Target, 6-carboxy-5,6,7,8-tetrahydropterin synthase from Myxococcia: MVAFRPGIVWTQISHRRRNLQRPLYLPWRHTLMKRFGIRVDKQYFNFGSAHFLLFPDGTREELHGHNYQCTVDVIGALGDGDVVLDFIPFKPIVKQCCDELDHLTLLPRDSKWLTITEHEKEIEVWHGEDRFIFPKRDVRILPIPNTSSERLAEFIAGEILKRTRKMLPTTQIHSIRVSVQESPGQAGIFEETLTD

Starting nanobody, numbered sequentially along the chain: QVQLVESGGGLVQAGGSLRLSCAASGSVLYILTMGWYRQAPGKQRELVAVISRTGKPAYADSVEGRSTISSDNAKNTVYLQLSSLKPEDTAVYYCNASARGRSPLEDPEFYWGQGTQVTVSS

The two are predicted to dock like this:
Amino acid sequence: MVAFRPGIVWTQISHRRRNLQRPLYLPWRHTLMKRFGIRVDKQYFNFGSAHFLLFPDGTREELHGHNYQCTVDVIGALGDGDVVLDFIPFKPIVKQCCDELDHLTLLPRDSKWLTITEHEKEIEVWHGEDRFIFPKRDVRILPIPNTSSERLAEFIAGEILKRTRKMLPTTQIHSIRVSVQESPGQAGIFEETLTD
Amino acid sequence: QVQLVESGGGLVQAGGSLRLSCAASGSVLYILTMGWYRQAPGKQRELVAVISRTGKPAYADSVEGRSTISSDNAKNTVYLQLSSLKPEDTAVYYCNASARGRSPLEDPEFYWGQGTQVTVSS
């Protein structure tokens, strides 16, 4: 009786394990490359704010405003019910982040070109010989060096992440992308990968 | 710090109406948003309505067309009028606020009320 060599069968299974290297090329690789995400872009993710940019040469544009519109994309792990996160509690988080900027003059705390002084009832801002005085209730001072749409997107993303971690603690976010549209056809974008 | 006190909950027949109110108190605070969430037994807390300091509302789809959120900024009070109530509106309703201190450098914080029960009988 000639027994078939188990090693040859296991070599064919090893051939299948070498074909299991095919998971390096087929289902395993495709599964490892799968990314799931959500987008929220409700019309009410907006804020109307006044600001000005500081340019690299230290000059300033005039104070003016935009009607900003915010869109948020989140890539993350699927949780219970095969969702990245629940839209229902997430949309209010985004809306509140937007509303907290609405009807305010936005000032960049970390600008090297501005002197911002807080008084009892007012905020005083100097740029060179130009002086602004605002009631405290009319301004928000943000921890950013400039109020570009990109830096506003970065700020909003940070606020969204903080609140999502508190209110949706089982969510695993791998990346976030925030788009801040300052006018039709123009948006600043911030994207951050969070894991490892 | 902000304290939120809800009122106006109770038992209502299906098809009826009620008005919830939430008063915020605290010194040297700027309320930026106020709103209402609800939580039915065995379900997650969900938005009902939210309103910004400037009067911009948003509503959950489940209550749109039969709810109105409004505010009285002088009293730091938000109101939710619900009409055409359904048994599925039965939940604990929580007031929520985003508020900041007097300094525009301060980040806003979230505050929650204790909740008020709304029960809609069929």

The structures and binding changes for every variant are a model's predictions of the interface, not measurements.

## Step 1: T54S/S103R

Problem: Binder T54 in CDR2 hydrogen-bonds to target D102 and packs against H103, while binder S103 in CDR3 hydrogen-bonds to target E118. What does T54S/S103R do?

Solution: Predicted binding is much weaker, so the start remains the working design. S54 keeps threonine's contacts and R103 forms a salt bridge with E118, but binder R53 loses its hydrogen bond to target D102. Neither mutation can be blamed individually here.

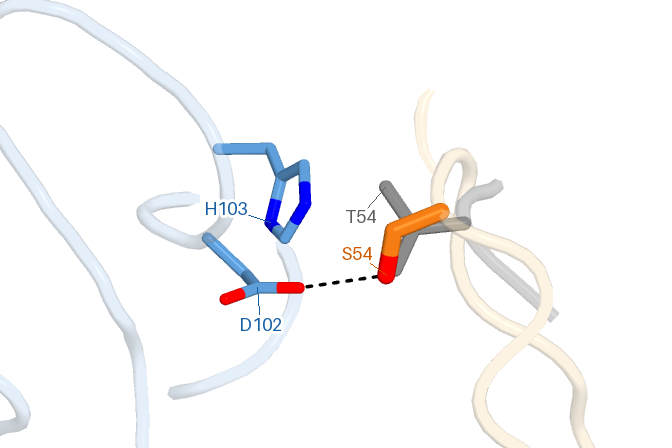
T54S beside target D102 and H103, with the old side chain gray, the new one orange and target residues blue. These views use one predicted model apiece and draw its polar contacts as dashes; the text goes by what most predictions agree on, which may be fewer bonds.

## Step 2: P57T/R102P

Problem: Binder P57 in CDR2 only grazes target K95, as binder R102 in CDR3 does target K136. How does P57T/R102P fare?

Solution: Predicted affinity increases, and both mutations enter the working design. The new residues remain peripheral, and binder R100 loses a hydrogen bond to target V139. Contacts do not explain the gain; moving prolines may alter either loop's shape.

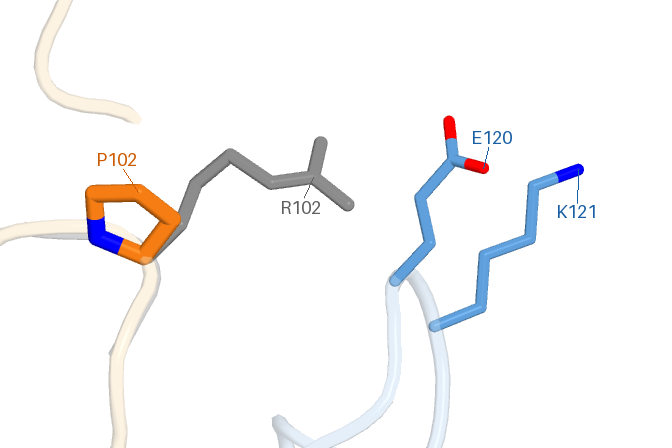
R102P with target E120 and K121.

## Step 3: P104L

Problem: Binder P104 in CDR3 packs against target I123, K136, V139 and I141, and hydrogen-bonds backbone to backbone with I141. What follows from P104L?

Solution: Predicted binding is essentially unchanged, so proline stays. Leucine packs against I123, K136 and I141, and its backbone bonds to target E118 instead of I141. Gains and losses seem to cancel.

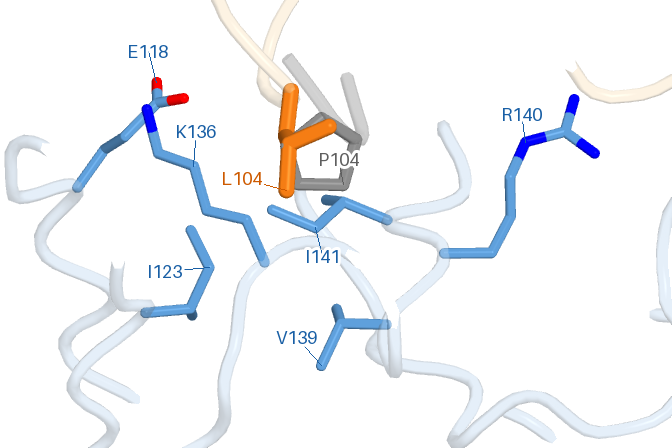
P104L among target E118, I123, K136, V139 and I141.

## Step 4: P104A

Problem: What if P104A puts a small side chain against the same largely hydrophobic target patch?

Solution: Predicted binding is stronger, and P104A is carried forward. Alanine packs only against target I123, and its backbone bonds to E118, probably using the amide hydrogen that proline lacks. Binder T33 also gains a hydrogen bond to target E100. Leucine makes both bonds too, so alanine's advantage may be an easier fit.

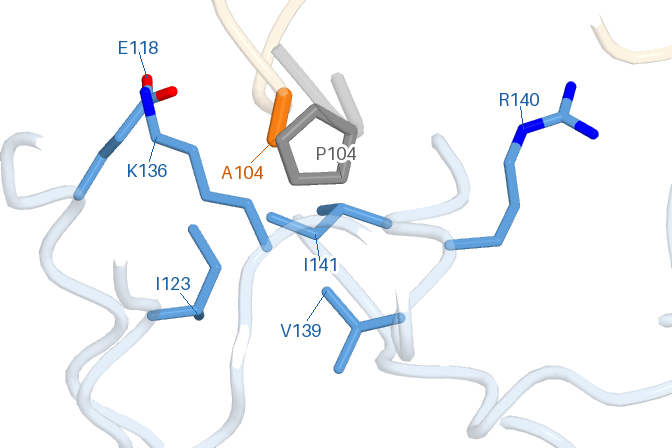
P104A among target E118, I123, K136, V139 and I141.

## Step 5: L105F

Problem: Binder L105 in CDR3 rests against target E118 and I141. What is the effect of L105F?

Solution: Predicted affinity holds about level, and leucine is retained. The ring keeps both contacts and reaches target R109 and I116. There appears to be room for extra bulk, but little reward.

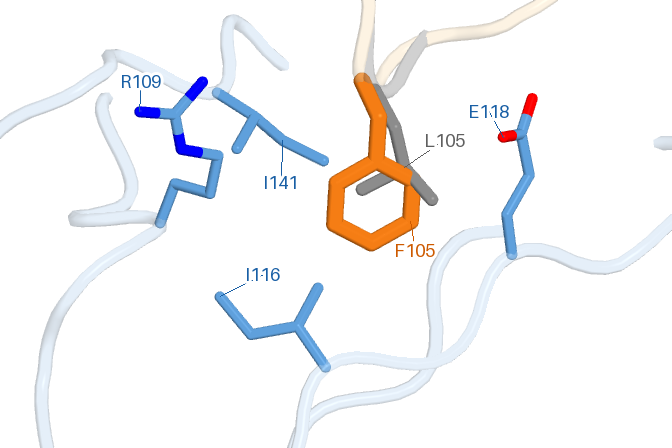
L105F with target R109, I116, E118 and I141.

## Step 6: K56S

Problem: Binder K56 in CDR2 hydrogen-bonds to target N46, packs against D99 and forms a salt bridge with D102. How does K56S compare?

Solution: Predicted affinity decreases, so lysine stays. Serine hydrogen-bonds to target K95 instead, probably lacking the reach and charge to engage the acidic patch.

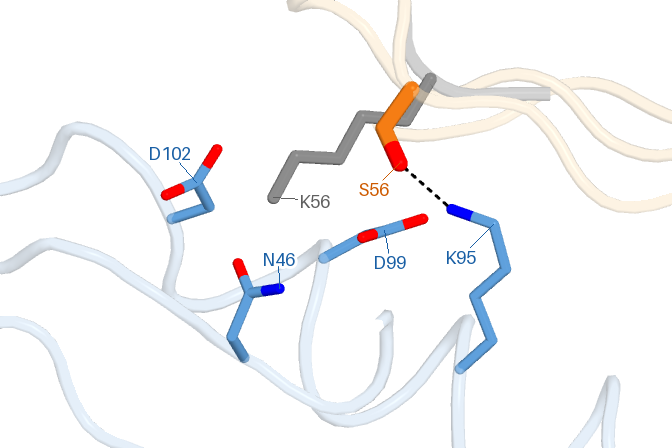
K56S with target N46, K95, D99 and D102.

## Step 7: L29G

Problem: Binder L29 in CDR1 packs against target K136. What happens with L29G?

Solution: Predicted binding is far weaker, and the mutation is dropped. Glycine merely brushes target R137, and binder T33 loses target E100. Leucine may both cover the hydrocarbon stem of K136 and steady CDR1.

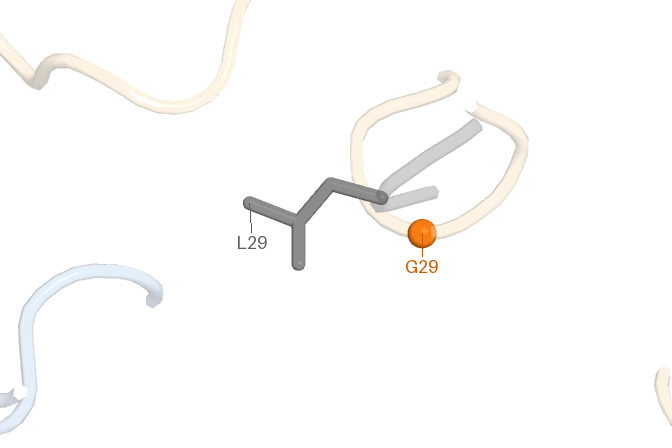
L29G, with the old binder laid onto the new pose and no target residue close enough to draw.

## Step 8: K56R/D107F

Problem: Binder K56 engages target N46, D99 and D102, while binder D107 in CDR3 scarcely contacts target P143. What does K56R/D107F bring?

Solution: Predicted affinity falls, and neither mutation is kept. Arginine forms salt bridges with D99 and D102 but lies near the positive target K95, and binder T54 loses its bond to D102. F107 packs against target R109 and P143. Charge repulsion may offset the added contacts, though either mutation could be responsible.

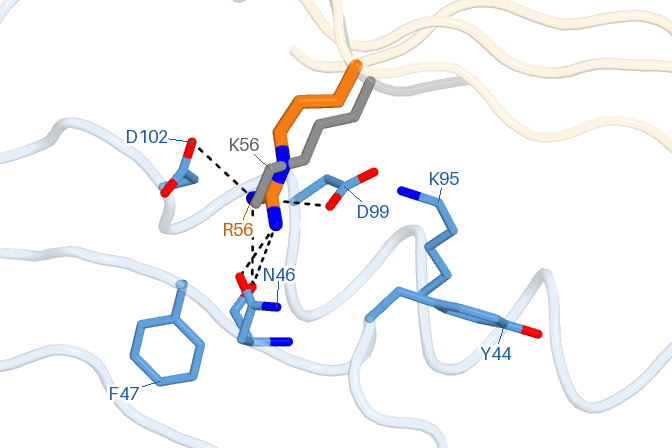
K56R with target N46, K95, D99 and D102.

## Step 9: K56F

Problem: Binder K56 pairs its charge with target D102. How does an aromatic ring, K56F, perform there?

Solution: Predicted affinity decreases sharply, so K56 remains. Phenylalanine packs against target Y44 and K95, which apparently cannot replace the lost hydrogen bond and salt bridge.

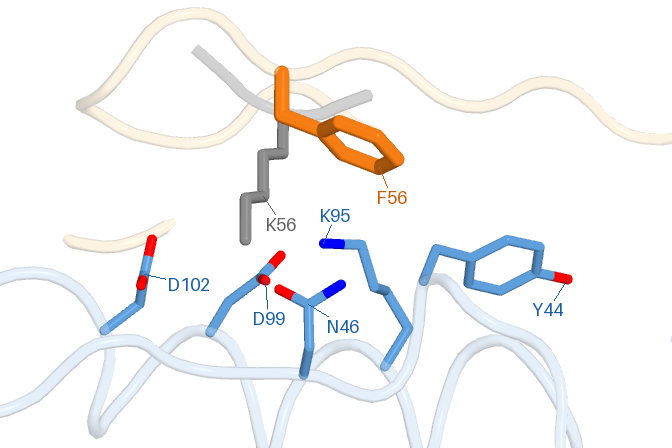
K56F with target Y44, N46, K95, D99 and D102.

## Step 10: K56N

Problem: K56N offers a short, neutral amide where the binder's lysine meets target N46, D99 and D102. What results?

Solution: Binding is predicted to be much weaker, and the working design stands. Asparagine only skims target K95 and D102, suggesting that polarity alone is insufficient.

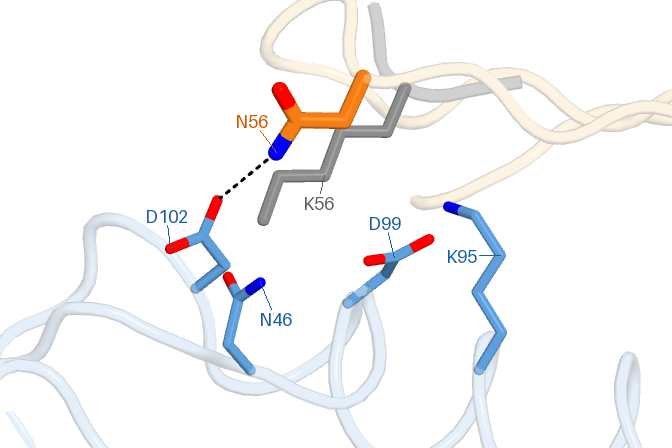
K56N with target N46, K95, D99 and D102.

## Step 11: S103G

Problem: Binder S103 hydrogen-bonds to target E118. What does removing its side chain with S103G do?

Solution: Predicted affinity drops steeply, so serine is kept. Glycine makes almost no contact with E118, and the binder shifts on the target. The hydroxyl probably anchors CDR3, and glycine may also loosen the loop.

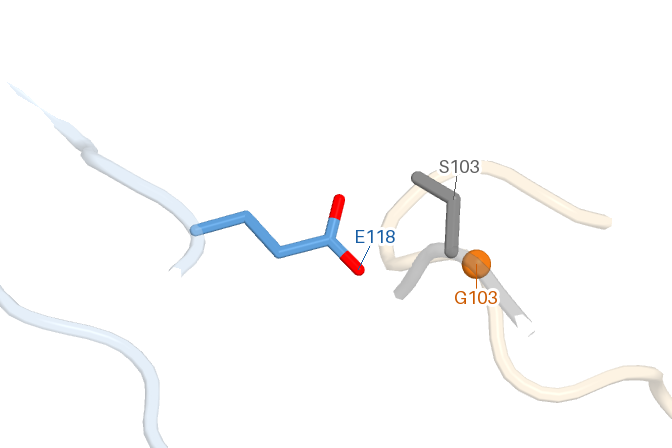
S103G beside target E118.

## Step 12: L29Q

Problem: L29Q puts a polar side chain where the binder's leucine meets target K136. How does it fare?

Solution: Predicted binding is again far weaker, and leucine stays. Glutamine hardly reaches target R137, while binder Y30 loses R137 and binder T33 loses target Q96. As with glycine, losing leucine seems to unsettle CDR1.

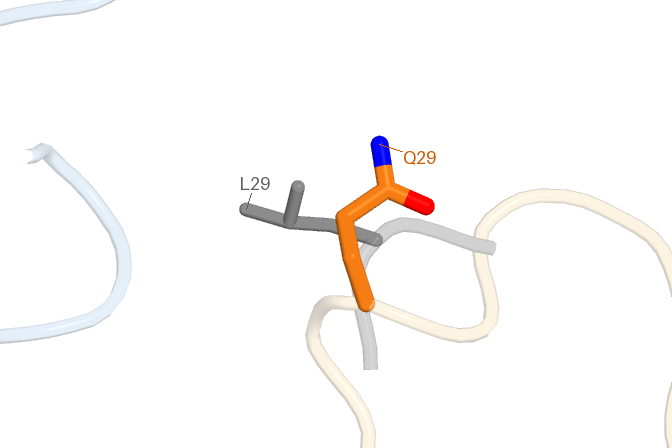
L29Q, with the old binder laid onto the new pose and no target residue close enough to draw.

## Step 13: S103R

Problem: What does S103R do on its own, replacing the binder serine that bonds to target E118?

Solution: Predicted affinity decreases, and the mutation is discarded. This time arginine only grazes E118. Even with a salt bridge in step 1, that variant lost ground, so a short hydroxyl seems to suit the site better than a long, charged chain.

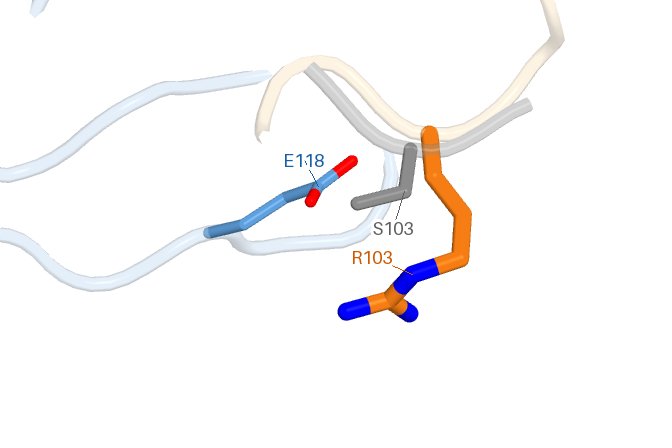
S103R beside target E118.

## Step 14: L29F/R53L

Problem: Binder L29 packs against target K136, and binder R53 in CDR2 bonds to the backbone of target D102 and packs against target L104. What comes of L29F/R53L?

Solution: Predicted binding weakens greatly, so both original residues remain. Neither replacement keeps a stable contact with the target. Both losses plausibly matter, but their shares cannot be separated.

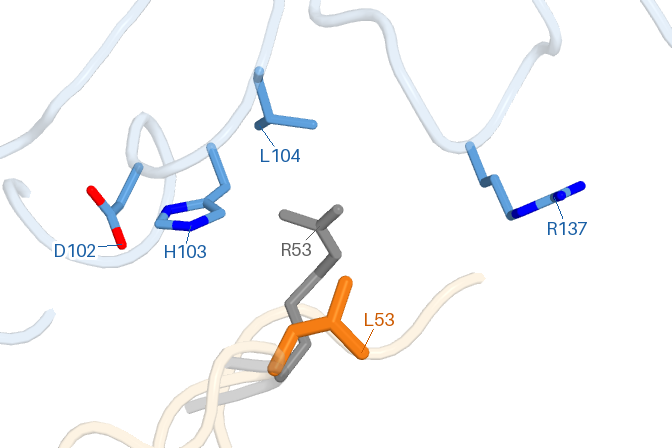
R53L with target D102, H103, L104 and R137.

## Step 15: K56Q

Problem: Glutamine comes closer to lysine's length. How does K56Q fare at the binder position facing target N46, D99 and D102?

Solution: Predicted affinity decreases markedly, leaving K56 in place. Glutamine makes only a backbone hydrogen bond to target K95. Every neutral replacement tried loses the D102 salt bridge, which points to charge as important.

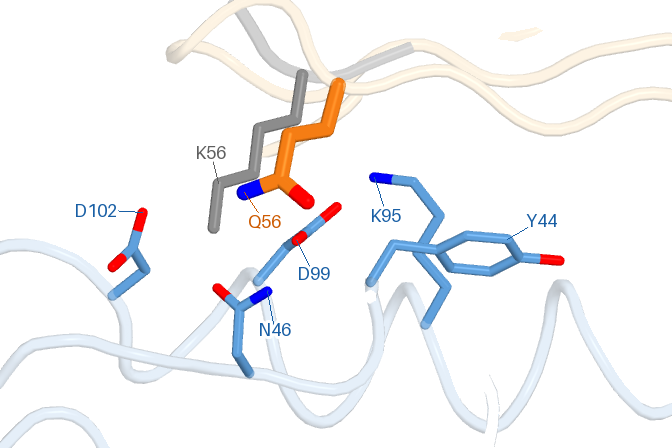
K56Q with target N46, K95, D99 and D102.

## Step 16: L105S

Problem: What happens when L105S makes the binder residue against target E118 and I141 small and polar?

Solution: Predicted binding is weaker, so leucine stays. Serine still touches I141 but no longer packs against E118. Since phenylalanine is tolerated, the position probably needs hydrophobic bulk.

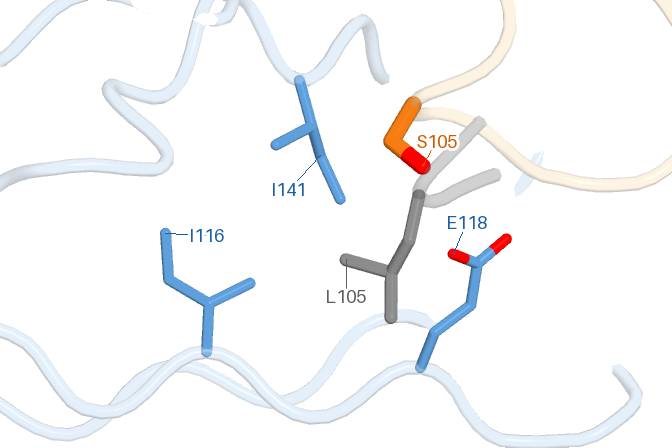
L105S with target I116, E118 and I141.

## Step 17: R100L

Problem: In the working design, binder R100 in CDR3 again hydrogen-bonds to the backbone of target V139. What is the effect of R100L?

Solution: Predicted affinity increases, and the mutation is adopted. Leucine only brushes target R140, but binder R53 gains a bond to the target R137 backbone, and framework Q44 and D61 meet target P169 and I88. Removing a positive charge near target K136, R137 and R140 may let the binder settle better.

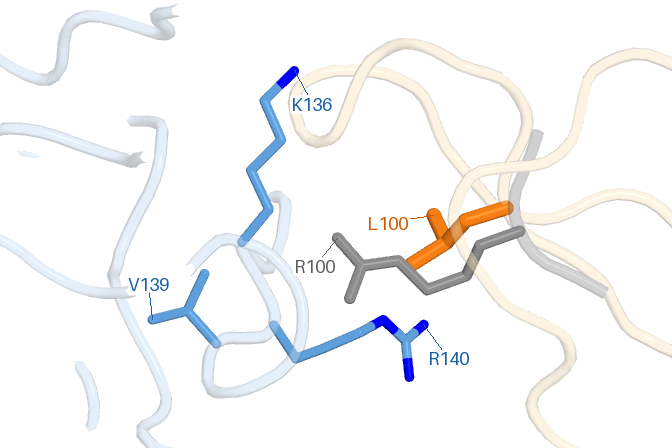
R100L with target K136, V139 and R140.

## What the target wants

The best design carries P57T/R100L/R102P/P104A, and its predicted binding is much stronger than the start's.

Final sequence: QVQLVESGGGLVQAGGSLRLSCAASGSVLYILTMGWYRQAPGKQRELVAVISRTGKTAYADSVEGRSTISSDNAKNTVYLQLSSLKPEDTAVYYCNASALGPSALEDPEFYWGQGTQVTVSS

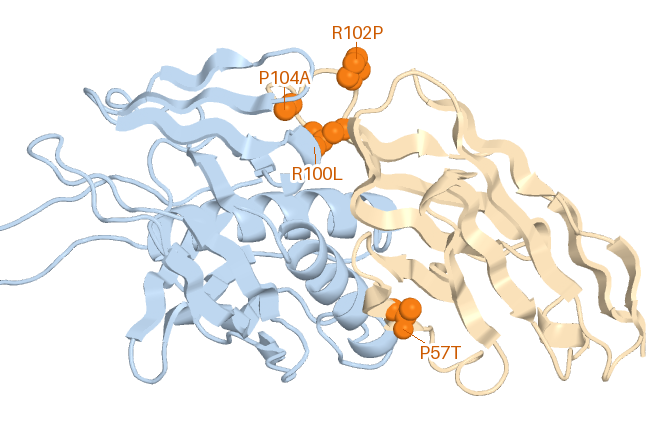
The final complex, with the target pale blue, the binder pale orange and side chains that differ from the start as orange spheres.

The predictions favor three binder residues most clearly: leucine at 29 against target K136, lysine at 56 facing target N46, D99 and D102, and serine at 103 bonding to target E118. In CDR3 they also favor alanine at 104, with its backbone free to bond to E118, a bulky hydrophobic residue at 105 against target I141, and leucine over arginine at 100. T57 and P102 are supported only as a pair.

Other modelled contacts are not tested individually. Binder T33 and S98 hydrogen-bond to target E100, binder R53 and T54 to target D102, and framework Y37, L47 and W112 pack against target M167 or P92.

The predictions argue against neutral residues at 56, glycine or glutamine at 29, glycine or arginine at 103, and serine at 105. Extra contacts alone are a poor guide, since the larger residues tried at 104 and 105 touch more of the target than A104 and L105 without improving on their predicted affinity.